# Side-chain changes in a minibinder against a Rubrivirga RES domain-containing protein

The target was a RES domain-containing protein from Rubrivirga.

Target sequence: MVAWRVVHARYAATAFDGEGAQRVGGRFNSPGTRVVYSADTLALAVLEVTVHLPSYRALFGRIAFRVEVPDDLVESAPEPDLPGDWRSTPPSRSTQSFGDTWVHDARTPALLLPSVLLPHHTNLILNPAHPAFPEIAIGAPEPVPIAPRLVK

Starting binder sequence: HSEEDKEEEEDKAFLKFMEEYEALMIAFIKVLREYLKKNGKEEDSPGTKDVRKILKKMKKQRKEMKELIKEAKKALNN

Predicted structure:
């Protein structure tokens, strides 16, 4: 299974340690729980970043990682399996606890979840502390494919 | 092999990504519009205000992306 993670280039060395999500929490983890968030396509990973940014030009300092997880290491949690309030803003405690339990039980190194932004799209969250995490292939950093020479 | 072949592949990859990204922006704009159609007339909640701000931003970014794609296609076709 393939997914994509976009970070600022200055964070390339720490892109997969889960410390950012550990500090602030996310939709599927509370503060204190280490997870890494990724998206099913590079375009969705970029959209998730740019929703909070003034323009796509903020991508010029960002890099992408292709992530490949063996399918048998992926647990799926489709929408019927999630708490009813999983789409809430800010993220609900029930949804954060759902991800925390998956991490603490060490069930799989990867969890496939619906995207909160788009129907029929998914996020893949990773547990960097899982014993099988080393079986996840993390590609070399690539620039987000922005080609300024084509446009002025 | 050549510098020209590498540049052409990079330009095609750029265009492919930009078209995919615009398609997702269009889909997301549709999601936000449907939310506002359902909720915007009956409630002026903080959540509805946030969705309006995001929608305005996404419409602006999508318009910019459409122009960049048009320019990129023109440049590739000379």
């Amino acid at each position: 299974m393939v997914a994509w993670r976009v970070v600022h280039a200055r964070y390339a060395a720490t892109a997969f340690d889960g410390e950012g999500a550990q500090r602030v929490g996310g939709r599927f983890n509370s503060p204190g729980t280490r997870v890494v968030y990724s998206a099913d396509t590079l375009a969705l990973a970029v959209l998730e970043v740019t929703v909070h940014l003034p323009s796509y030009r903020a991508l010029f300092g960002r890099i992408a990682f292709r992530v490949e997880v063996p399918d048998d290491l992926v647990e799926s949690a489709p929408e019927p399996d999630l708490p009813g309030d999983w789409r809430s803003t800010p993220p609900s405690r029930s949804t954060q606890s759902f991800g925390d339990t998956w991490v603490h039980d060490a069930r799989t190194p990867a969890l496939l979840l619906p995207s909160v932004l788009l129907p029929h799209h998914t996020n893949l969250i990773l547990n960097p502390a899982h014993p099988a995490f080393p079986e996840i292939a993390i590609g070399a950093p690539e620039p987000v494919p922005i080609a300024p020479r084509l446009v002025k | 092999h050549s510098e020209e072949d590498k540049e052409e592949e990079e330009d095609k990859a750029f265009l492919k990504f930009m078209e995919e990204y615009e398609a997702l922006m269009i889909a997301f704009i549709k999601v936000l519009r449907e939310y506002l159609k359902k909720n915007g007339k009956e409630e002026d909640s903080p959540g509805t205000k946030d969705v309006r701000k995001i929608l305005k931003k996404m419409k602006k970014q999508r318009k910019e992306m459409k122009e960049l794609i048009k320019e990129a296609k023109k440049a590739l076709n000379n």

All structures and binding outcomes described here were computed, and none was measured in the laboratory.

1. The starting design served as the first template, the best design so far against which a mutant was compared. Leu24Ala shortened a side chain in the binder's first helix that had rested against the target's Ala43, Leu44, Leu118 and His121. The change was predicted to be harmless, though it brought no gain, and the template was kept. Alanine only grazed the target's Ala43, Leu47 and Leu118. The leucine's contacts evidently contributed less than their extent suggested.

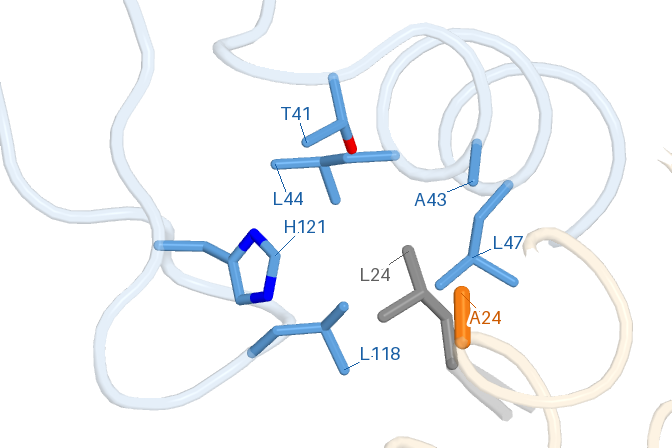
Leu24Ala near the target's Ala43, Leu44, Leu118 and His121, with the old side chain in gray, the new one in orange and target residues in blue. The close-ups each come from a single predicted structure, whose polar contacts are dashed; the text counts only contacts that most of the models share.

2. Val31Thr placed a hydroxyl on a first-helix residue that had lain at the fringe of the target's Leu117 and Pro119. Predicted affinity fell, and the change was dropped. Threonine made the same faint contacts, but binder Phe28 lost touch with target Leu118, while binder Glu7 gained a salt bridge to target Arg149. A polar group may have been unwelcome beside this nonpolar loop, even in a side chain of nearly the same shape.

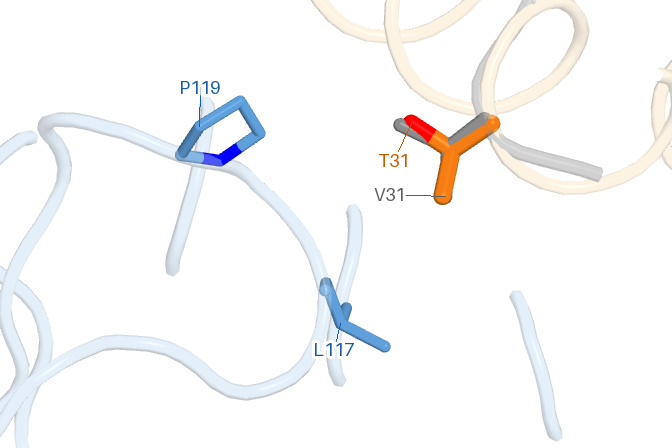
Val31Thr beside the target's Leu117 and Pro119.

3. Leu68Phe enlarged a residue in the binder's second helix that had nestled against the target's Tyr56 and Val151. The mutant underperformed the template by a wide margin in silico and was discarded. The ring met target Ala147 in place of the leucine's partners, and binder Glu10 lost its salt bridge to target Arg149. Probably the rigid ring could not fit the space that the branched leucine had filled.

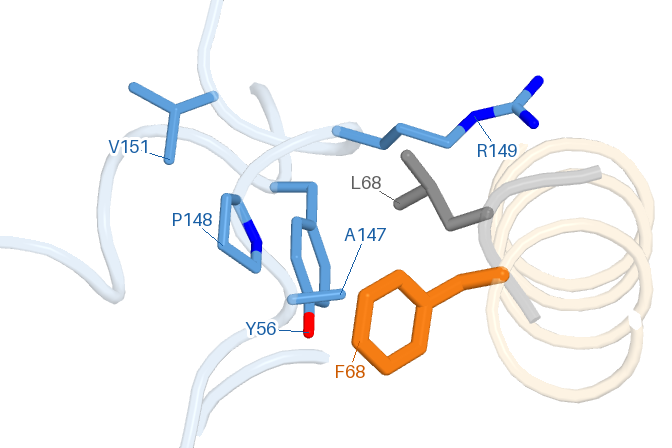
Leu68Phe with the target's Tyr56, Ala147, Arg149 and Val151.

4. Phe17Lys exchanged a first-helix ring, seated on the target's Leu42, Ala43, Val46 and Pro145, for a flexible, charged chain. This was predicted to be very harmful and was not retained. The binder could no longer be placed on the target with confidence, so no new contacts could be assigned. The likely cause was the loss of a broad hydrophobic contact, together with the cost of bringing a charge onto a nonpolar patch.

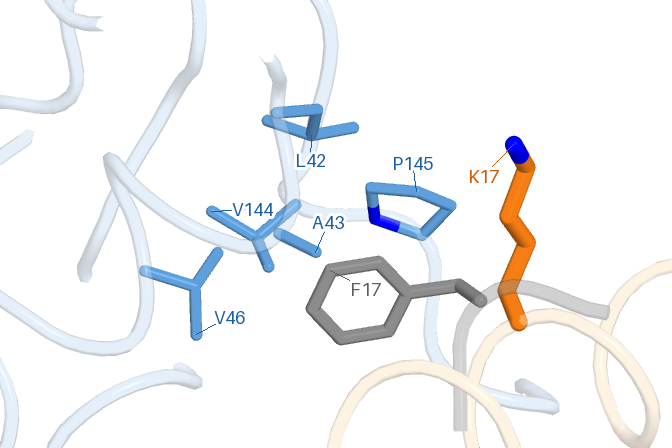
Phe17Lys at the target's Leu42, Ala43, Val46 and Pro145.

5. The next mutant combined Glu20Ser + Leu24Ala + Phe28Gln + Glu71Arg. In the template, Phe28 of the first helix covered the target's Leu47, Val51, Leu117 and Leu118, and Leu24 lay nearby as before. Glu20 and Glu71 only brushed target Ala43 and Lys152, respectively. Predicted affinity fell steeply, and the template stood. Gln28 retained only Leu47 and Leu117, the other new residues made marginal contacts, and binder Glu10 lost its salt bridge to Arg149. A polar amide on the hydrophobic patch was a plausible cause, but only Leu24Ala had been tested alone, and the blame could not be apportioned.

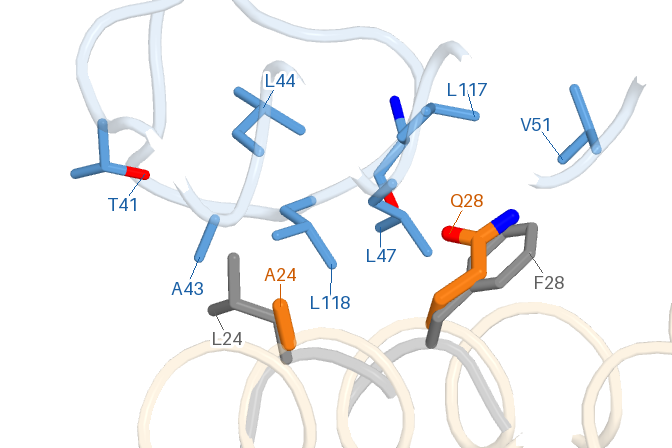
Leu24Ala + Phe28Gln among the target's Ala43, Leu44, Leu47, Val51, Leu117 and Leu118.

6. Glu20Phe + Phe28Met + Lys57Arg + Ala72Val altered both helices. Glu20 had skimmed target Ala43, and Phe28 had covered the patch around Leu47 and Leu117. In the second helix, Lys57 had donated a hydrogen bond to the backbone of target Val51, and Ala72 had leaned on target Leu150. In silico the mutant badly underperformed, and it was set aside. No reliable binding arrangement emerged. Loss of the ring at position 28 or added bulk at 20 or 72 might have contributed, but no change was isolated.

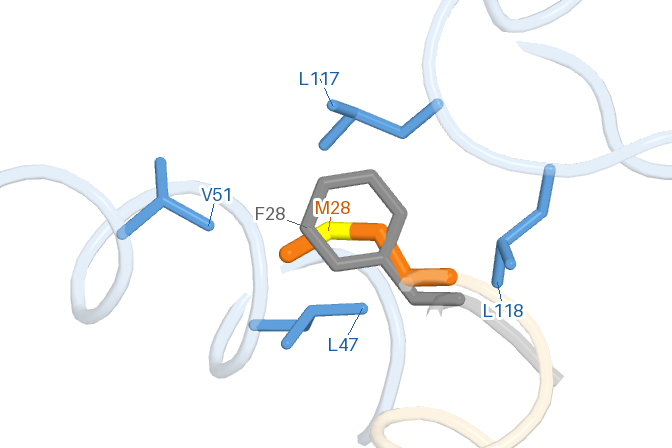
Phe28Met with the target's Leu47, Val51, Leu117 and Leu118.

7. Asp11Lys reversed the charge of a first-helix residue that had formed a salt bridge with the target's Arg149 and touched Leu150. A large fall in predicted affinity followed, so the aspartate stayed. Lysine found no lasting partner on the target, and the neighboring binder Glu10 also lost its bridge to Arg149. A positive charge facing the arginine probably repelled it, doing harm beyond the simple removal of an ion pair.

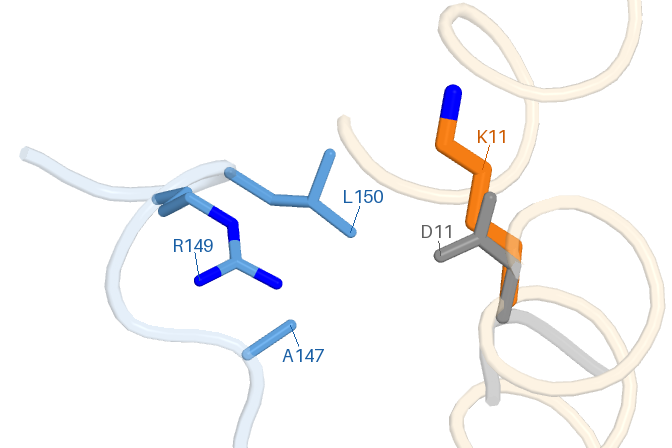
Asp11Lys near the target's Ala147, Arg149 and Leu150.

8. Phe28Val, made alone, replaced the ring spanning the target's Leu47, Val51, Leu117 and Leu118 with a small, branched side chain. It was predicted to be severely harmful and was rejected. Valine reached only Leu118. New contacts elsewhere, from binder Glu7, Phe14 and Met58 to target Arg149, Val151 and Leu47, respectively, did not compensate. Hydrophobicity alone seemed insufficient here: the side chain apparently had to bridge the target's helix and the adjacent loop.

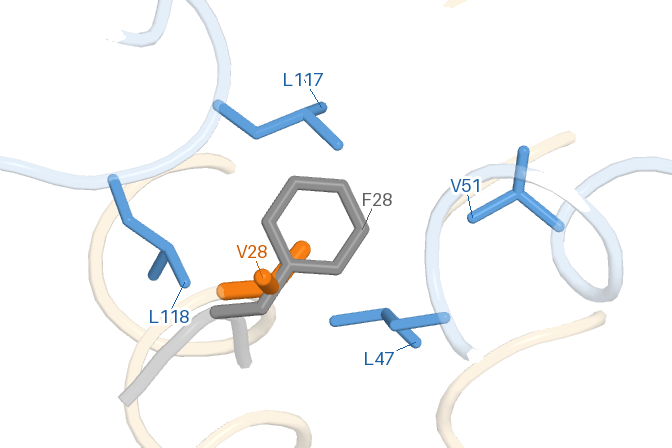
Phe28Val with the target's Leu47, Val51, Leu117 and Leu118.

9. Glu20Val removed a negative charge from the first helix, at a position that had only glancing contact with target Ala43. The mutant underperformed in silico, leaving the template in place. Valine touched Ala43 just as lightly, so the contacts did not explain the result. The glutamate may have mattered through its charge or through its better compatibility with a helix.

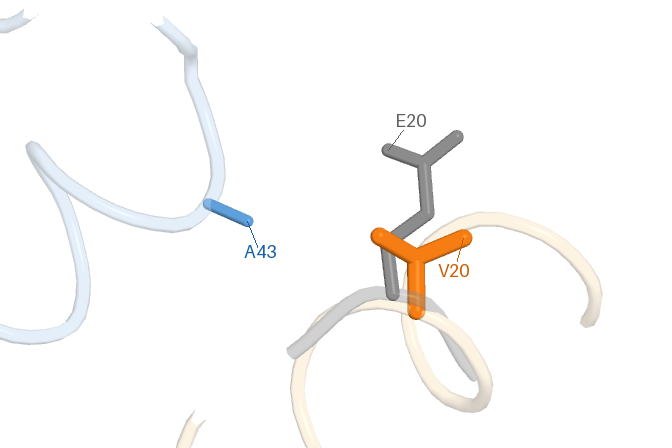
Glu20Val beside the target's Ala43.

10. Glu20Arg put a positive charge at the same position on the edge of target Ala43. Predicted affinity fell sharply, and this change too was abandoned. Arginine likewise only grazed Ala43, and binder Glu7 gained a contact with target Arg149, neither of which accounted for the loss. Because arginine suits helices well, charge offered the better explanation for both single mutants at position 20: removing it was unfavorable and reversing it more so, although no charged partner was identified.

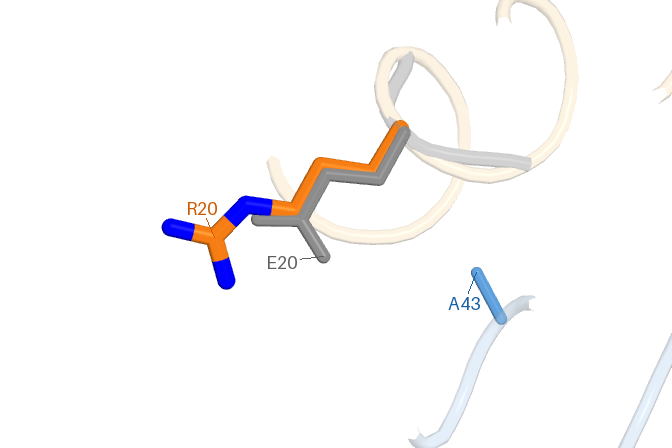
Glu20Arg beside the target's Ala43.

11. In Phe17Arg + Glu20Gln + Leu24Trp + Ala75Ser, the replaced Phe17 had occupied the patch around target Val46 and Pro145, and Leu24 the one around Leu44 and Leu118. Glu20 and the second-helix Ala75 had lightly touched target Ala43 and Leu150, respectively. The set was predicted to be highly harmful and was not carried forward. The position of the binder became uncertain, as it had with lysine at 17. A charge there might have sufficed, but crowding by tryptophan or the loss of Glu20 could not be excluded.

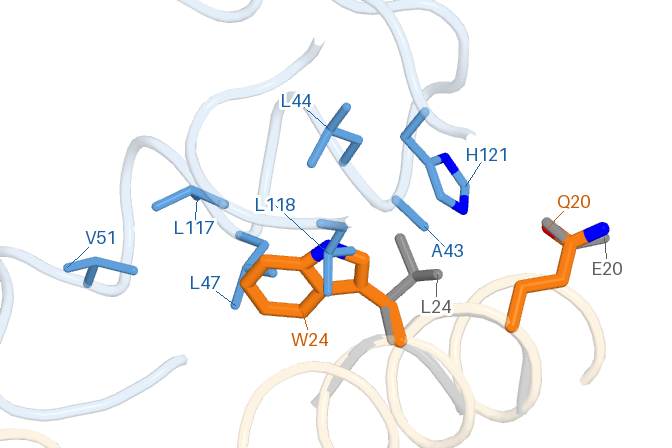
Leu24Trp + Glu20Gln, laid onto the template's pose, near the target's Ala43, Leu44, Leu47, Leu118 and His121.

12. Tyr21Phe removed the hydroxyl from a first-helix ring that had lain against the target's Val46 and Leu47 and hydrogen-bonded to Thr50. Predicted affinity rose, and this mutant became the template. Phenylalanine kept Val46 and Leu47 and now made a nonpolar contact with Thr50, while binder Lys57 gained a hydrogen bond to the backbone of target Leu53. In such hydrophobic surroundings, the tyrosine's hydrogen bond may not have repaid the cost of stripping water from its hydroxyl.

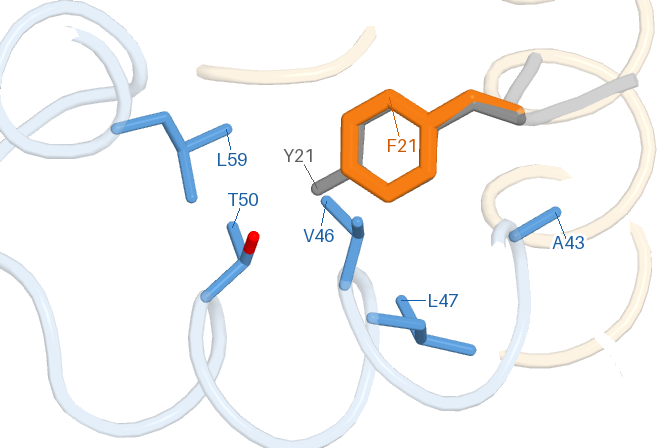
Tyr21Phe among the target's Val46, Leu47, Thr50 and Leu59.

13. Asp11Tyr + Lys57Thr + Ala72Leu + Leu76Ile was built on the new template. There Asp11 paired with target Arg149, Lys57 bonded to the backbone of target Val51 and Leu53, and Asp11, Ala72 and Leu76 all touched target Leu150. Predicted affinity was essentially unchanged, and the set was not adopted. Tyr11 and Ile76 made no persistent contact, Thr57 only skimmed Leu53, and Leu72 stayed against Leu150. Binder Gln61 gained a hydrogen bond to the backbone of target Thr50, and binder Leu68 reached Leu150. These gains may have offset the losses. In this setting the Asp11 salt bridge was dispensable, which suggested that lysine's positive charge had caused much of the earlier damage.

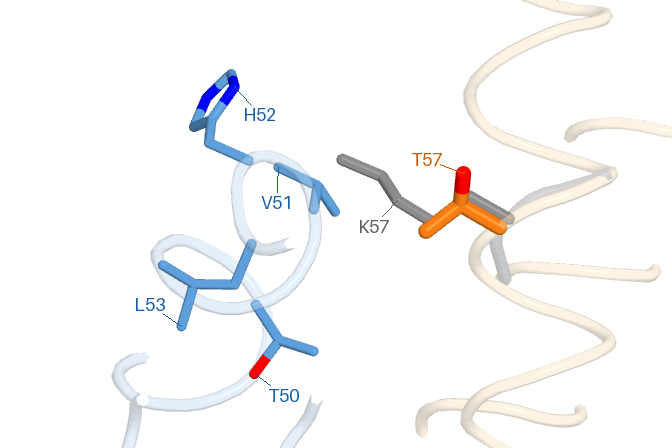
Lys57Thr beside the target's Thr50, Val51, His52 and Leu53.

14. Phe14Met + Phe21His + Ala27Gly + Ile54Val replaced two rings of the first helix and trimmed two peripheral residues. Phe14 had lain along the target's Pro145 to Pro148, and Phe21 against Val46, Leu47 and Thr50. Ala27 and Ile54 had brushed target Leu118 and Val51, respectively. The mutant heavily underperformed in silico and was dropped. Met14 kept only Pro145 and Ala147, His21 traded Thr50 for Tyr56, Gly27 remained marginal, and Val54 lost contact. A polar ring at 21 and a helix-weakening glycine were both reasonable suspects, though neither was tested separately.

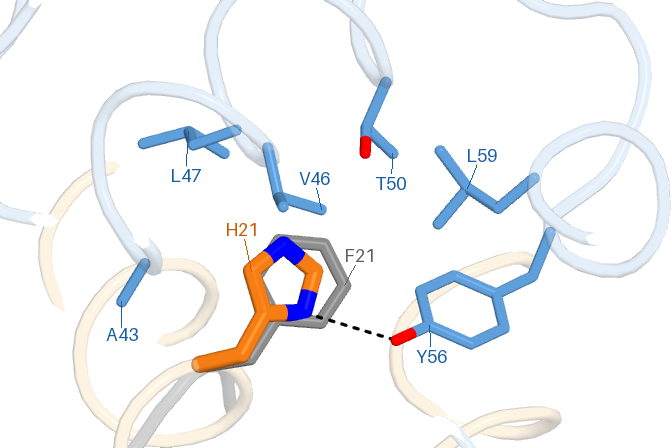
Phe21His among the target's Val46, Leu47, Thr50 and Tyr56.

15. Glu10Gln + Phe28Trp + Ile54Val + Met65Val came next. In this template Phe28 contacted the target's Leu47, Val51 and Leu117, and the second-helix Met65 rested on Tyr56, while Glu10 and Ile54 were only loosely in touch with Arg149 and Val51. The predicted effect was very harmful, and the template remained. Trp28 held only Leu117, Val65 scarcely reached Tyr56, and Gln10 and Val54 had no stable partners. Binder Glu64 also lost Tyr56, and binder Phe14 exchanged target Pro145 for Leu150. An oversized ring at 28 and thinner coverage of Tyr56 could each have contributed.

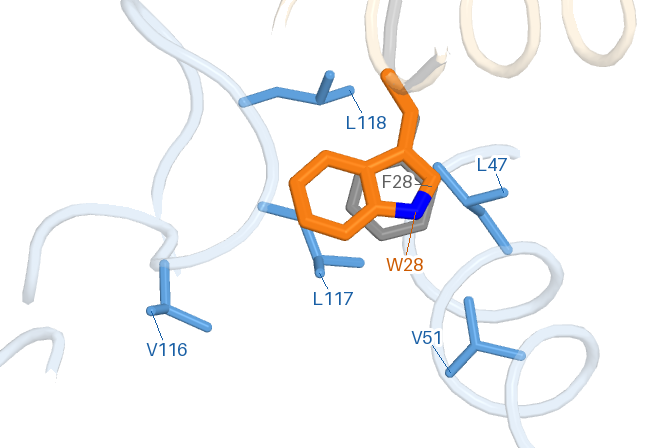
Phe28Trp with the target's Leu47, Val51, Leu117 and Leu118.

16. Asp11Glu + Phe17Leu + Glu20Gln + Ala72Phe lengthened the partner of target Arg149 and replaced the ring lying on the target's Leu42, Ala43, Val46, Pro145 and Ile146. It also neutralized the residue near Ala43 and enlarged the one against Leu150. Predicted affinity fell a long way, and none of the changes was kept. The complex could not be modelled dependably, as with the other mutants lacking Phe17. Leucine may have been too small for that site, but the accompanying changes prevented a firm conclusion.

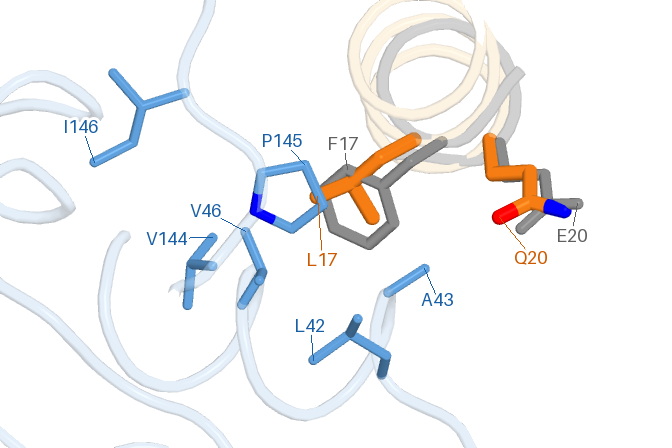
Phe17Leu + Glu20Gln near the target's Leu42, Ala43, Val46, Pro145 and Ile146.

17. Glu7Gln + Phe14Ser + Phe28Tyr + Gly47Glu involved three first-helix residues and one in the second helix. Glu7 had formed a salt bridge with target Arg149, Phe14 had lain along the target's Pro145 to Pro148, and Phe28 had covered Leu47, Val51 and Leu117. Gly47 had no regular contact. The mutant outperformed the template in silico and replaced it. Gln7 still touched Arg149, and Ser14 hydrogen-bonded to the backbone of Pro145 and Ala147. Tyr28 added Leu118 to the ring's contacts, Glu47 grazed target Thr89, and binder Phe17 extended to target Val144. Backbone bonding, fuller coverage of the hydrophobic patch and a steadier helix without glycine were all possible benefits, but no single change could be credited.

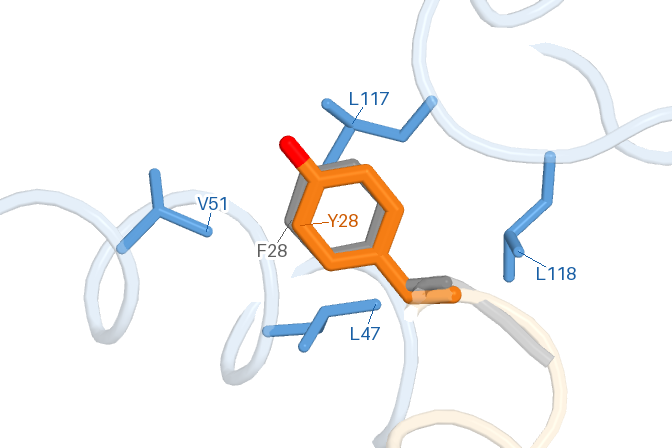
Phe28Tyr with the target's Leu47, Val51, Leu117 and Leu118.

Mutant 17 was the best design overall. It carried Glu7Gln + Phe14Ser + Tyr21Phe + Phe28Tyr + Gly47Glu, had a higher predicted affinity than the starting design, and formed a confidently modelled interface.

Final binder sequence: HSEEDKQEEEDKASLKFMEEFEALMIAYIKVLREYLKKNGKEEDSPETKDVRKILKKMKKQRKEMKELIKEAKKALNN

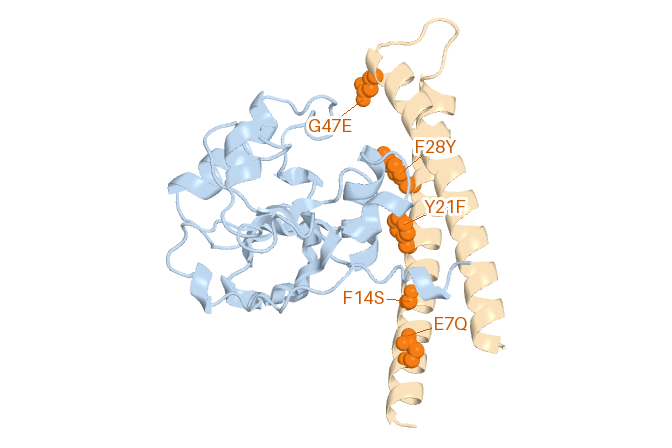
The whole final complex, with the target in pale blue, the binder in pale orange and side chains that differ from the start as orange spheres.

The predictions favored a row of aromatic side chains on the binder's first helix, set against the hydrophobic face of the target's helix and its flanking loops. These were phenylalanine at 17 over target Leu42, Val46 and Pro145, phenylalanine in preference to tyrosine at 21 against Val46, Leu47 and Thr50, and phenylalanine or tyrosine at 28, spanning Leu47, Val51, Leu117 and Leu118. On the second helix, they favored leucine at 68 against target Tyr56 and Val151. The best design also kept Met65 on Tyr56 and used Ser14, Lys57 and Gln61 to hydrogen-bond to the target's backbone, although the separate worth of these contacts was not established. Position 24 tolerated alanine, and individual salt bridges to target Arg149 could be given up alongside other changes.

The predictions disfavored a positive charge at binder positions 11, 17 or 20, valine in place of Glu20 or Phe28, threonine at 31 and phenylalanine at 68. Above all, they favored side chains sized to the target's nonpolar patches, with hydrogen bonds directed at its exposed backbone and positive charge kept away from Arg149.